Side-chain changes in a minibinder against the ferric uptake regulation protein

The target is the ferric uptake regulation protein: MPAKPKRRSRIEELCEEKGLRMTGQRRVIARVLSNATDHPDVEEVYRRSNDIDERISLATVYRTVRLFEEQGIVERHDFGDGRARYEEAEGSHHDHLIDMDTGRVIEFRDDEIERIQERVARELGYRLVGHRMELYGVPLEREPDQDESSDQEDEEVDA

The starting binder is: SEIEEMISELQVNIEDLQEAIKKSYEKNPGENFKKEKDREDFIDNNILLALLSAKAAEVKKLQ

A model of the two together, with the target as the first chain:
């Protein structure tokens, strides 16, 4: 069976484009970050990296994640729980909803929110080139076929 | 060897941190940071440099 050649993770490709020196440990950390879909903090990146290469220290992970952030390769998010979380920079077209009970991050995109953000920037004299938005919430817990949204749709316009 | 590889990997990070600290001094002469993030980064980079340098010294003792 022909194994596909190892393909560099996207983060590794970006590192080469920026001229970063890529050690074996930096490649492990880059792959951990590239494969993550759950916005890990530095401790979780460390645990996953250390499981692959036990010689990787927390200090190395922290430095490497910081280097990637400095170079714009990953984005740092503070979701209010006191832990910086990280994702590849190309996830920038998503906004985040944080489950306050679990800390899970749900990605979403809403075109009307995007239009409002652009309009506000334009009214202030700017062309919008990016944004970050985090919503914080708890699960509804209501049964699906008793949708109460029709009676409460106006609550979000009171902002 | 494995030890030489470990030292080489640590040295790459040490050199990168030394360069980042140097750029921080150039951007913020006299450590007069205009942005709080720049000050935090400078402090963190000096701490990381010390930690990785100590690790490199430990690994060198294994030679």
């Amino acid at each position: 069976m022909p194994a596909k050649p190892k393909r560099r993770s996207r983060i590794e490709e970006l590192c080469e484009e920026k001229g970063l020196r890529m050690t074996g440990q930096r490649r492990v950390i880059a792959r951990v970050l590239s494969n993550a879909t759950d916005h890990p903090d530095v401790e979780e990146v460390y645990r996953r990296s250390n499981d692959i290469d036990e010689r990787i220290s927390l200090a190395t992970v922290y430095r490497t994640v910081r280097l990637f952030e400095e170079q714009g390769i990953v984005e740092r998010h503070d979701f209010g729980d006191g832990r910086a979380r990280y994702e590849e920079a190309e996830g920038s077209h998503h906004d985040h909803l944080i489950d306050m009970d679990t800390g899970r991050v749900i990605e979403f995109r809403d075109d009307e929110i995007e239009r409002i953000q652009e309009r506000v920037a334009r009214e202030l004299g700017y062309r919008l080139v990016g944004h970050r938005m985090e919503l914080y919430g708890v699960p509804l817990e209501r049964e699906p076929d008793q949708d109460e949204s029709s009676d409460q749709e106006d609550e979000e316009v009171d902002a | 060897s494995e030890i030489e590889e470990m030292i080489s990997e640590l040295q790459v990070n040490i050199e990168d941190l030394q360069e980042a600290i140097k750029k921080s001094y150039e951007k913020n002469p006299g450590e007069n940071f205009k942005k709080e993030k720049d000050r935090e980064d400078f402090i963190d980079n000096n701490i990381l440099l010390a930690l990785l340098s100590a690790k490199a010294a430990e690994v060198k003792k294994l030679q």

All structures and outcomes described here come from computation, and none from measurement.

1. D41Q likely leaves the binder neither tighter nor looser than the starting design, which remains the baseline. On the binder's second helix, D41 forms a salt bridge with target R66, whereas neutral glutamine only grazes that arginine. The bridge therefore seems dispensable in this setting.

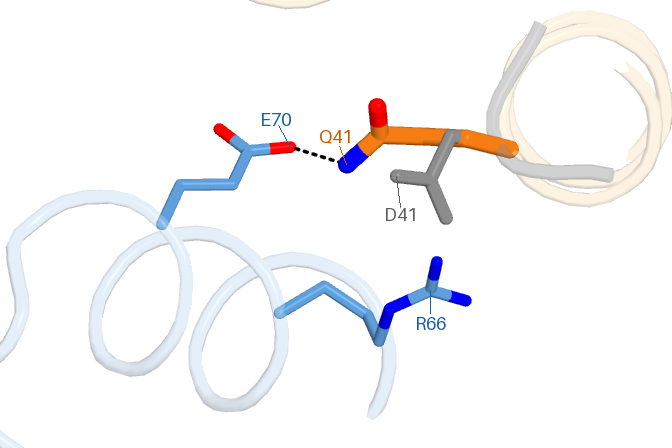
D41Q, with the old side chain in gray, the new one in orange, and target R66 and E70 in blue. In every panel, a dashed line is a polar contact in that particular model; the text follows the consensus of the predictions, so the two can differ.

2. With M6H and E9D together on the first helix, predicted binding goes up. Histidine rests against target R55 as methionine did. The shorter aspartate still lies against target T23 and Q25, keeping the hydrogen bond to the Q25 backbone but losing that to G24. Binder E2 also gains a backbone hydrogen bond with R55. Neither change can be credited alone, and both enter the baseline.

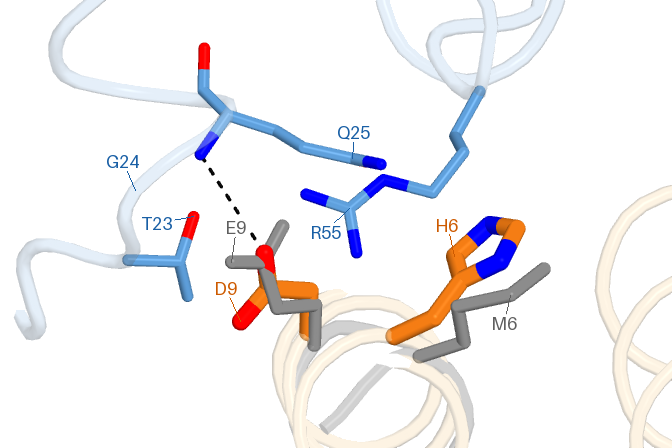
M6H and E9D with target T23, G24, Q25 and R55.

3. Applied to this binder, D44M is predicted to be beneficial for binding. This second-helix position trades a hydrogen bond to target Y62 for contact with target R66, plausibly because flexible, nonpolar methionine suits the arginine's hydrocarbon stem. The change is carried forward.

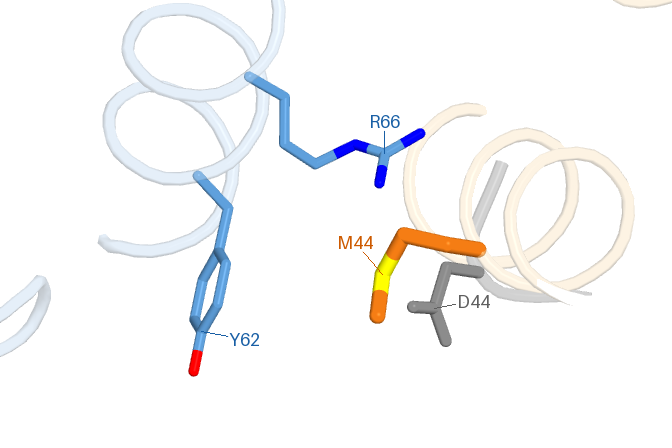
D44M beside target Y62 and R66.

4. D9T likely makes the binder much looser than the baseline. Aspartate fits against target T23 and Q25 and bonds to the Q25 backbone, but with threonine no reliable binding arrangement emerges. A branched, neutral side chain may suit the start of this target helix less well than either acid. D9 stays.

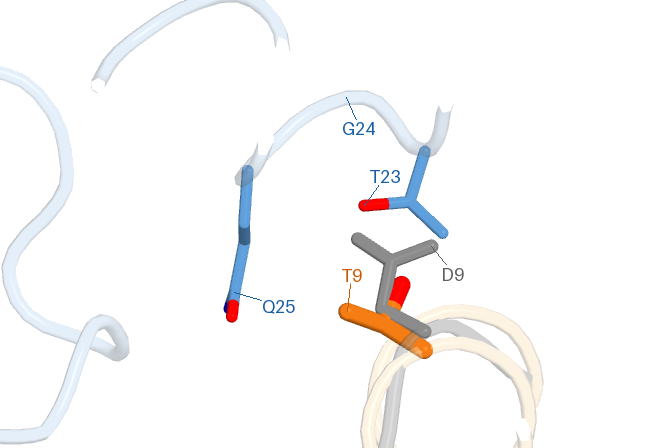
D9T with target T23, G24 and Q25.

5. E15M on the first helix brings predicted binding down. Methionine finds no lasting contact to replace the salt bridge with target R21, and neighbouring binder D16 loses its own bridge to that arginine. Negative charge appears useful here, and E15 is retained.

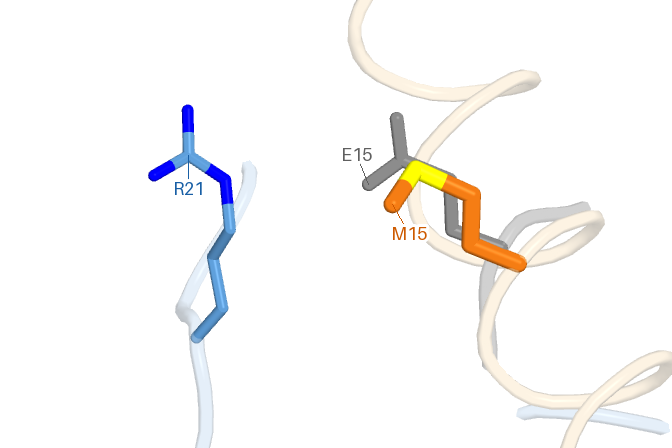
E15M and target R21.

6. N13W is predicted to be strongly detrimental to binding. From the first helix, asparagine hydrogen-bonds to target R26 and lies against target R63. The tryptophan variant cannot be placed with confidence, perhaps because its large ring lacks room among these arginines. The baseline keeps N13.

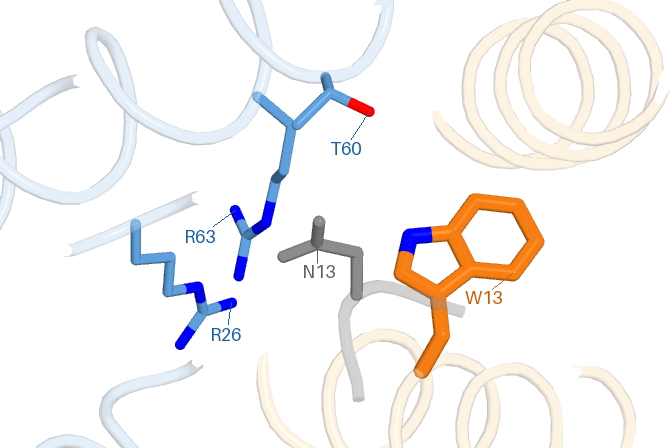
N13W laid onto the baseline pose, with target R26, T60 and R63.

7. L17M likely gives a far looser binder. The first-helix leucine leans on target R63, and although methionine is also nonpolar, the modelled complex becomes uncertain. Leucine's branched shape may matter as well as its hydrophobicity, and it stays.

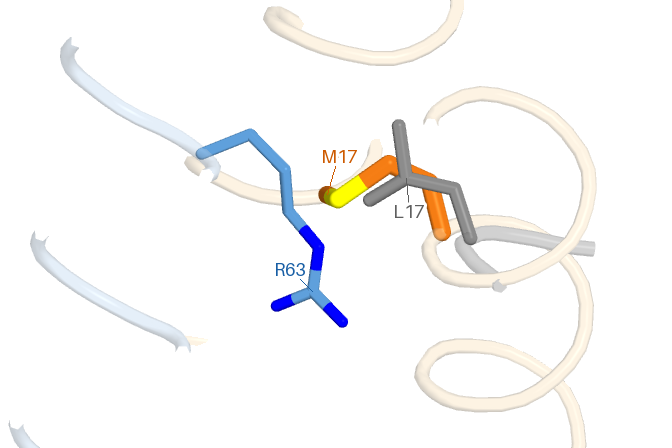
L17M beside target R63.

8. With D41Y, computed binding falls sharply against the baseline. Tyrosine removes the charge that pairs with target R66, and no dependable complex is obtained. Since neutral glutamine is tolerated in the starting design, the ring is a likelier cause than the lost charge. D41 remains.

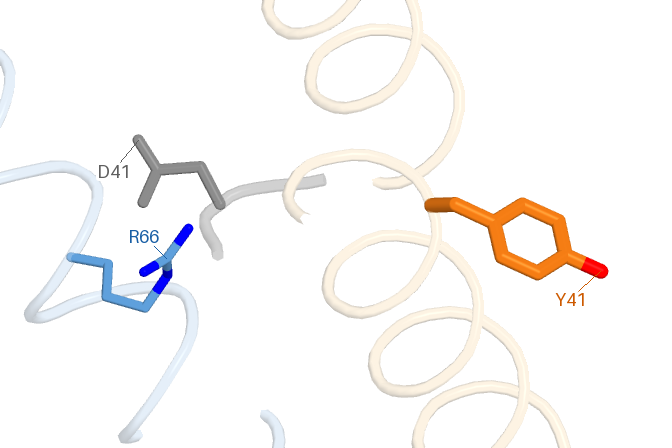
D41Y superimposed on the baseline pose, with target R66.

9. Applied to the first helix, V12E is predicted to be highly detrimental. Valine sits against target R21 and T23, while the glutamate variant has no trustworthy placement. Despite the nearby positive charge, this spot seems to call for a compact nonpolar group. V12 is kept.

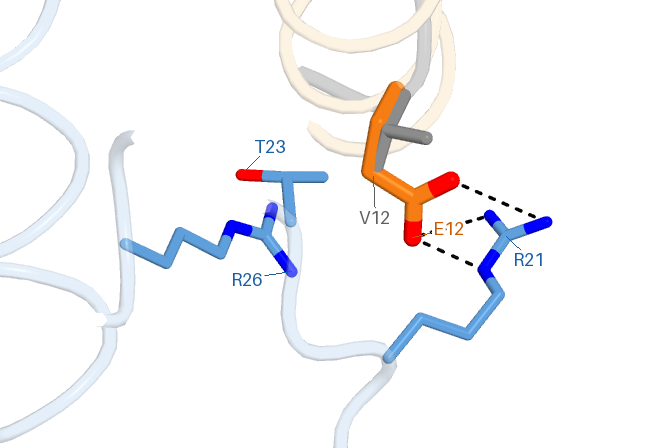
V12E with target R21, T23 and R26.

10. N13D likely makes the binder looser. The hydrogen bond to target R26 becomes a salt bridge, but contact with target R63 disappears and the binder shifts. Binder D9 leaves target Q25 for the G24 backbone, and binder E2 loses its backbone hydrogen bond with target R55. The new bridge apparently fails to repay these losses, and N13 stays.

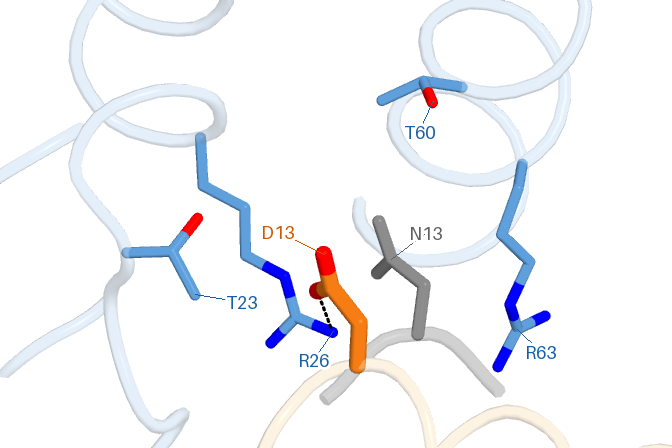
N13D among target T23, R26, T60 and R63.

11. E15Q lowers predicted binding relative to the baseline. Glutamine still reaches target R21, through a hydrogen bond instead of a salt bridge, and binder D9 loses its bond to the target Q25 backbone. Because the side chain's shape is nearly unchanged, this again suggests a role for charge. The change is dropped.

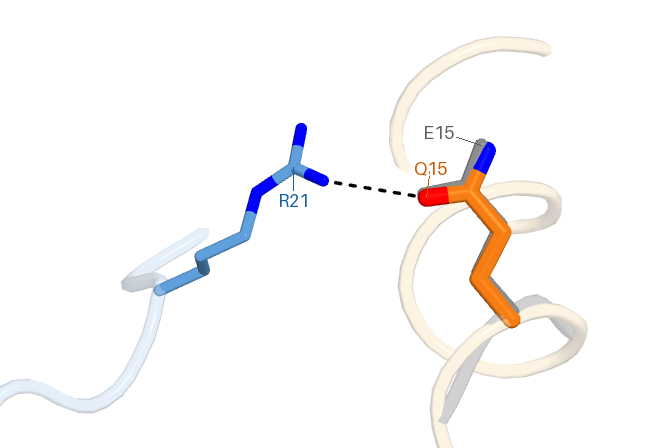
E15Q beside target R21.

12. L10A is predicted to be very detrimental to binding. This first-helix leucine only brushes target T60; alanine makes no stable contact, while binder H6 gains a hydrogen bond to target R55. The contacts do not explain so large a loss, though leucine may support the binder's own fold. L10 is retained.

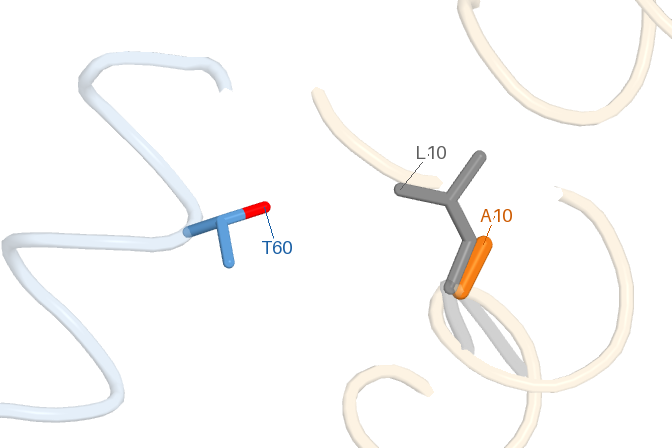
L10A and target T60.

13. D41W likely yields a looser binder than the baseline. Tryptophan lies against target R66 in place of the salt bridge, and binder M44 loses its contact with that arginine. As with tyrosine, a bulky ring may disturb the arrangement around R66, although the penalty is smaller. The baseline is unchanged.

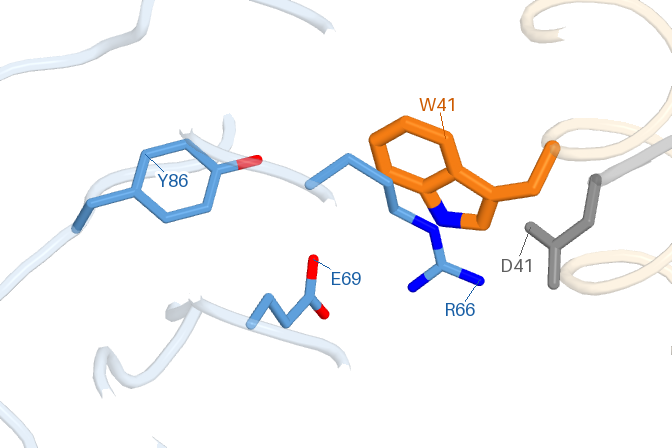
D41W with target R66, E69 and Y86.

14. With E2S and E15H together, predicted binding goes down. Serine, near the start of the first helix, preserves the backbone hydrogen bond with target R55. Histidine makes no persistent contact, and target R21 loses its salt bridges to binder positions 15 and 16. The resemblance to E15M points toward E15H, but the effects cannot be separated. Neither change is kept.

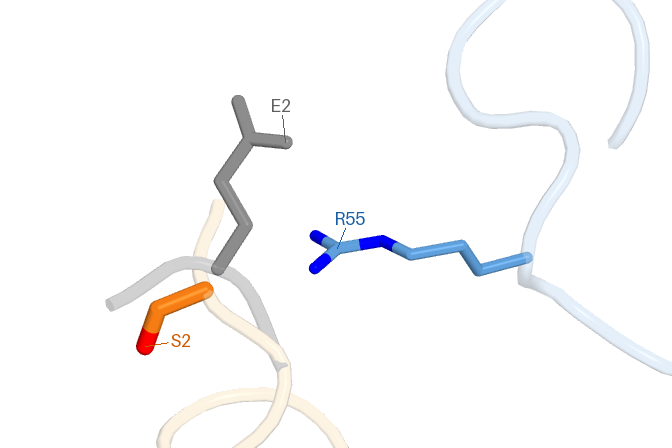
E2S beside target R55.

15. Applied to this binder, D16L is expected to be severely detrimental. The aspartate forms salt bridges with target R21, R26 and R63, and with leucine the binder's position becomes unreliable. A nonpolar side chain presumably leaves this cluster of positive charge uncompensated. The variant is set aside.

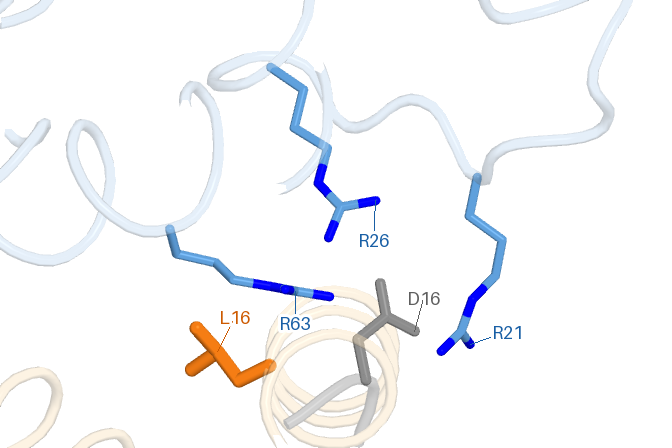
D16L overlaid on the baseline pose, with target R21, R26 and R63.

16. L48F likely loosens binding. On the second helix, leucine nestles among target A59, Y62 and R63. Phenylalanine loses the contact with A59, and binder D16 loses its bridge to R63, suggesting that the rigid ring fits this surface poorly. L48 stays.

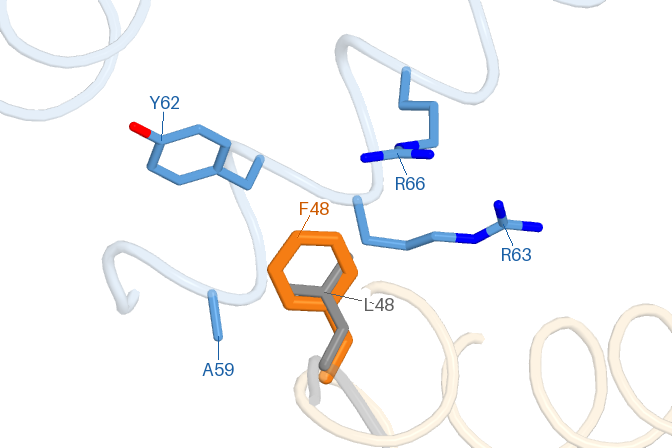
L48F with target A59, Y62, R63 and R66.

17. With D16E, predicted binding rises greatly over the baseline. Glutamate keeps the salt bridges to target R26 and R63 but gives up R21, and binder D9 loses its bond to the target Q25 backbone. These contacts alone do not explain the gain; the longer side chain may meet R26 and R63 with better geometry. E16 joins the baseline.

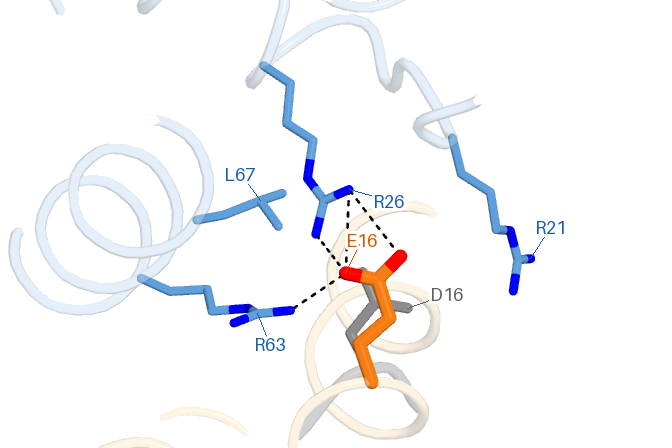
D16E among target R21, R26, R63 and L67.

18. L48Y is predicted to be strongly detrimental to binding. Tyrosine retains leucine's contacts with target A59 and Y62 but loses R63, and binder M44 parts from target R66. Like phenylalanine, it seems unable to match leucine's fit without disturbing its neighbours. L48 is kept.

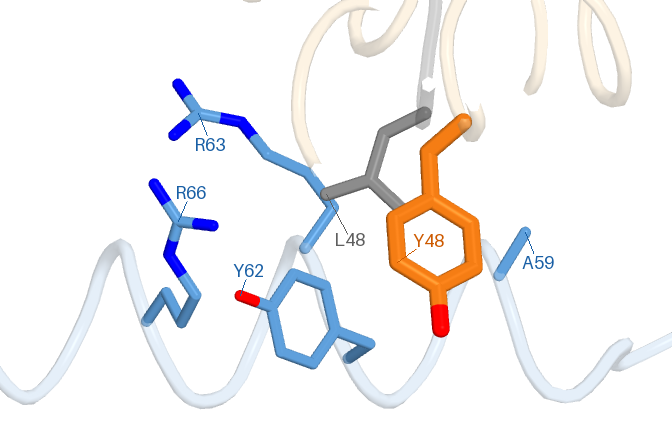
L48Y with target A59, Y62, R63 and R66.

19. K55E likely makes the binder tighter than the baseline. The second-helix lysine has no consistent partner on the target, whereas glutamate hydrogen-bonds to S57 in a target loop. Reversing the charge may also suit this arginine-rich surface. The change is adopted.

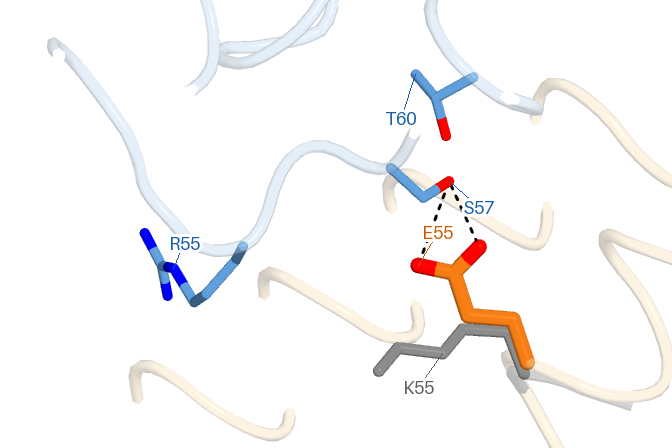
Binder change K55E with target R55, S57 and T60.

The best design overall carries M6H, E9D, D16E, D44M and K55E. It has a confidently modelled interface and is predicted to bind far better than the starting design: SEIEEHISDLQVNIEELQEAIKKSYEKNPGENFKKEKDREDFIMNNILLALLSAEAAEVKKLQ

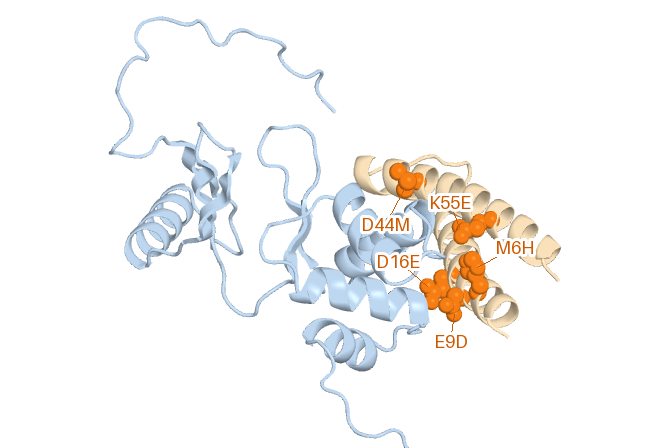
The final complex, with the target in pale blue, the binder in pale orange, and side chains that differ from the start as orange spheres.

The predictions favor a binder that meets this target's arginines with well-placed acids and closely fitting nonpolar groups. On the first helix, position 16 needs an acid, preferably glutamate, facing target R26 and R63. Around it, the preferred residues are an acid at 9 against target T23 and Q25, valine at 12, neutral asparagine at 13, and leucine at 10 and 17. Glutamate at 15 outperforms every replacement tried, although its bridge to target R21 is not among the final contacts.

On the second helix, the predictions favor methionine at 44 against target R66, which binder D41 and N45 also engage, leucine at 48 against target A59, Y62 and R63, and glutamate at 55 for target S57. They disfavor aromatic rings at 13, 41 and 48, and loss of the acid at 9, 15 or 16. They also disfavor new acids at 12 or 13, so even on this positive surface, negative charge is expected to help only where the side chain fits.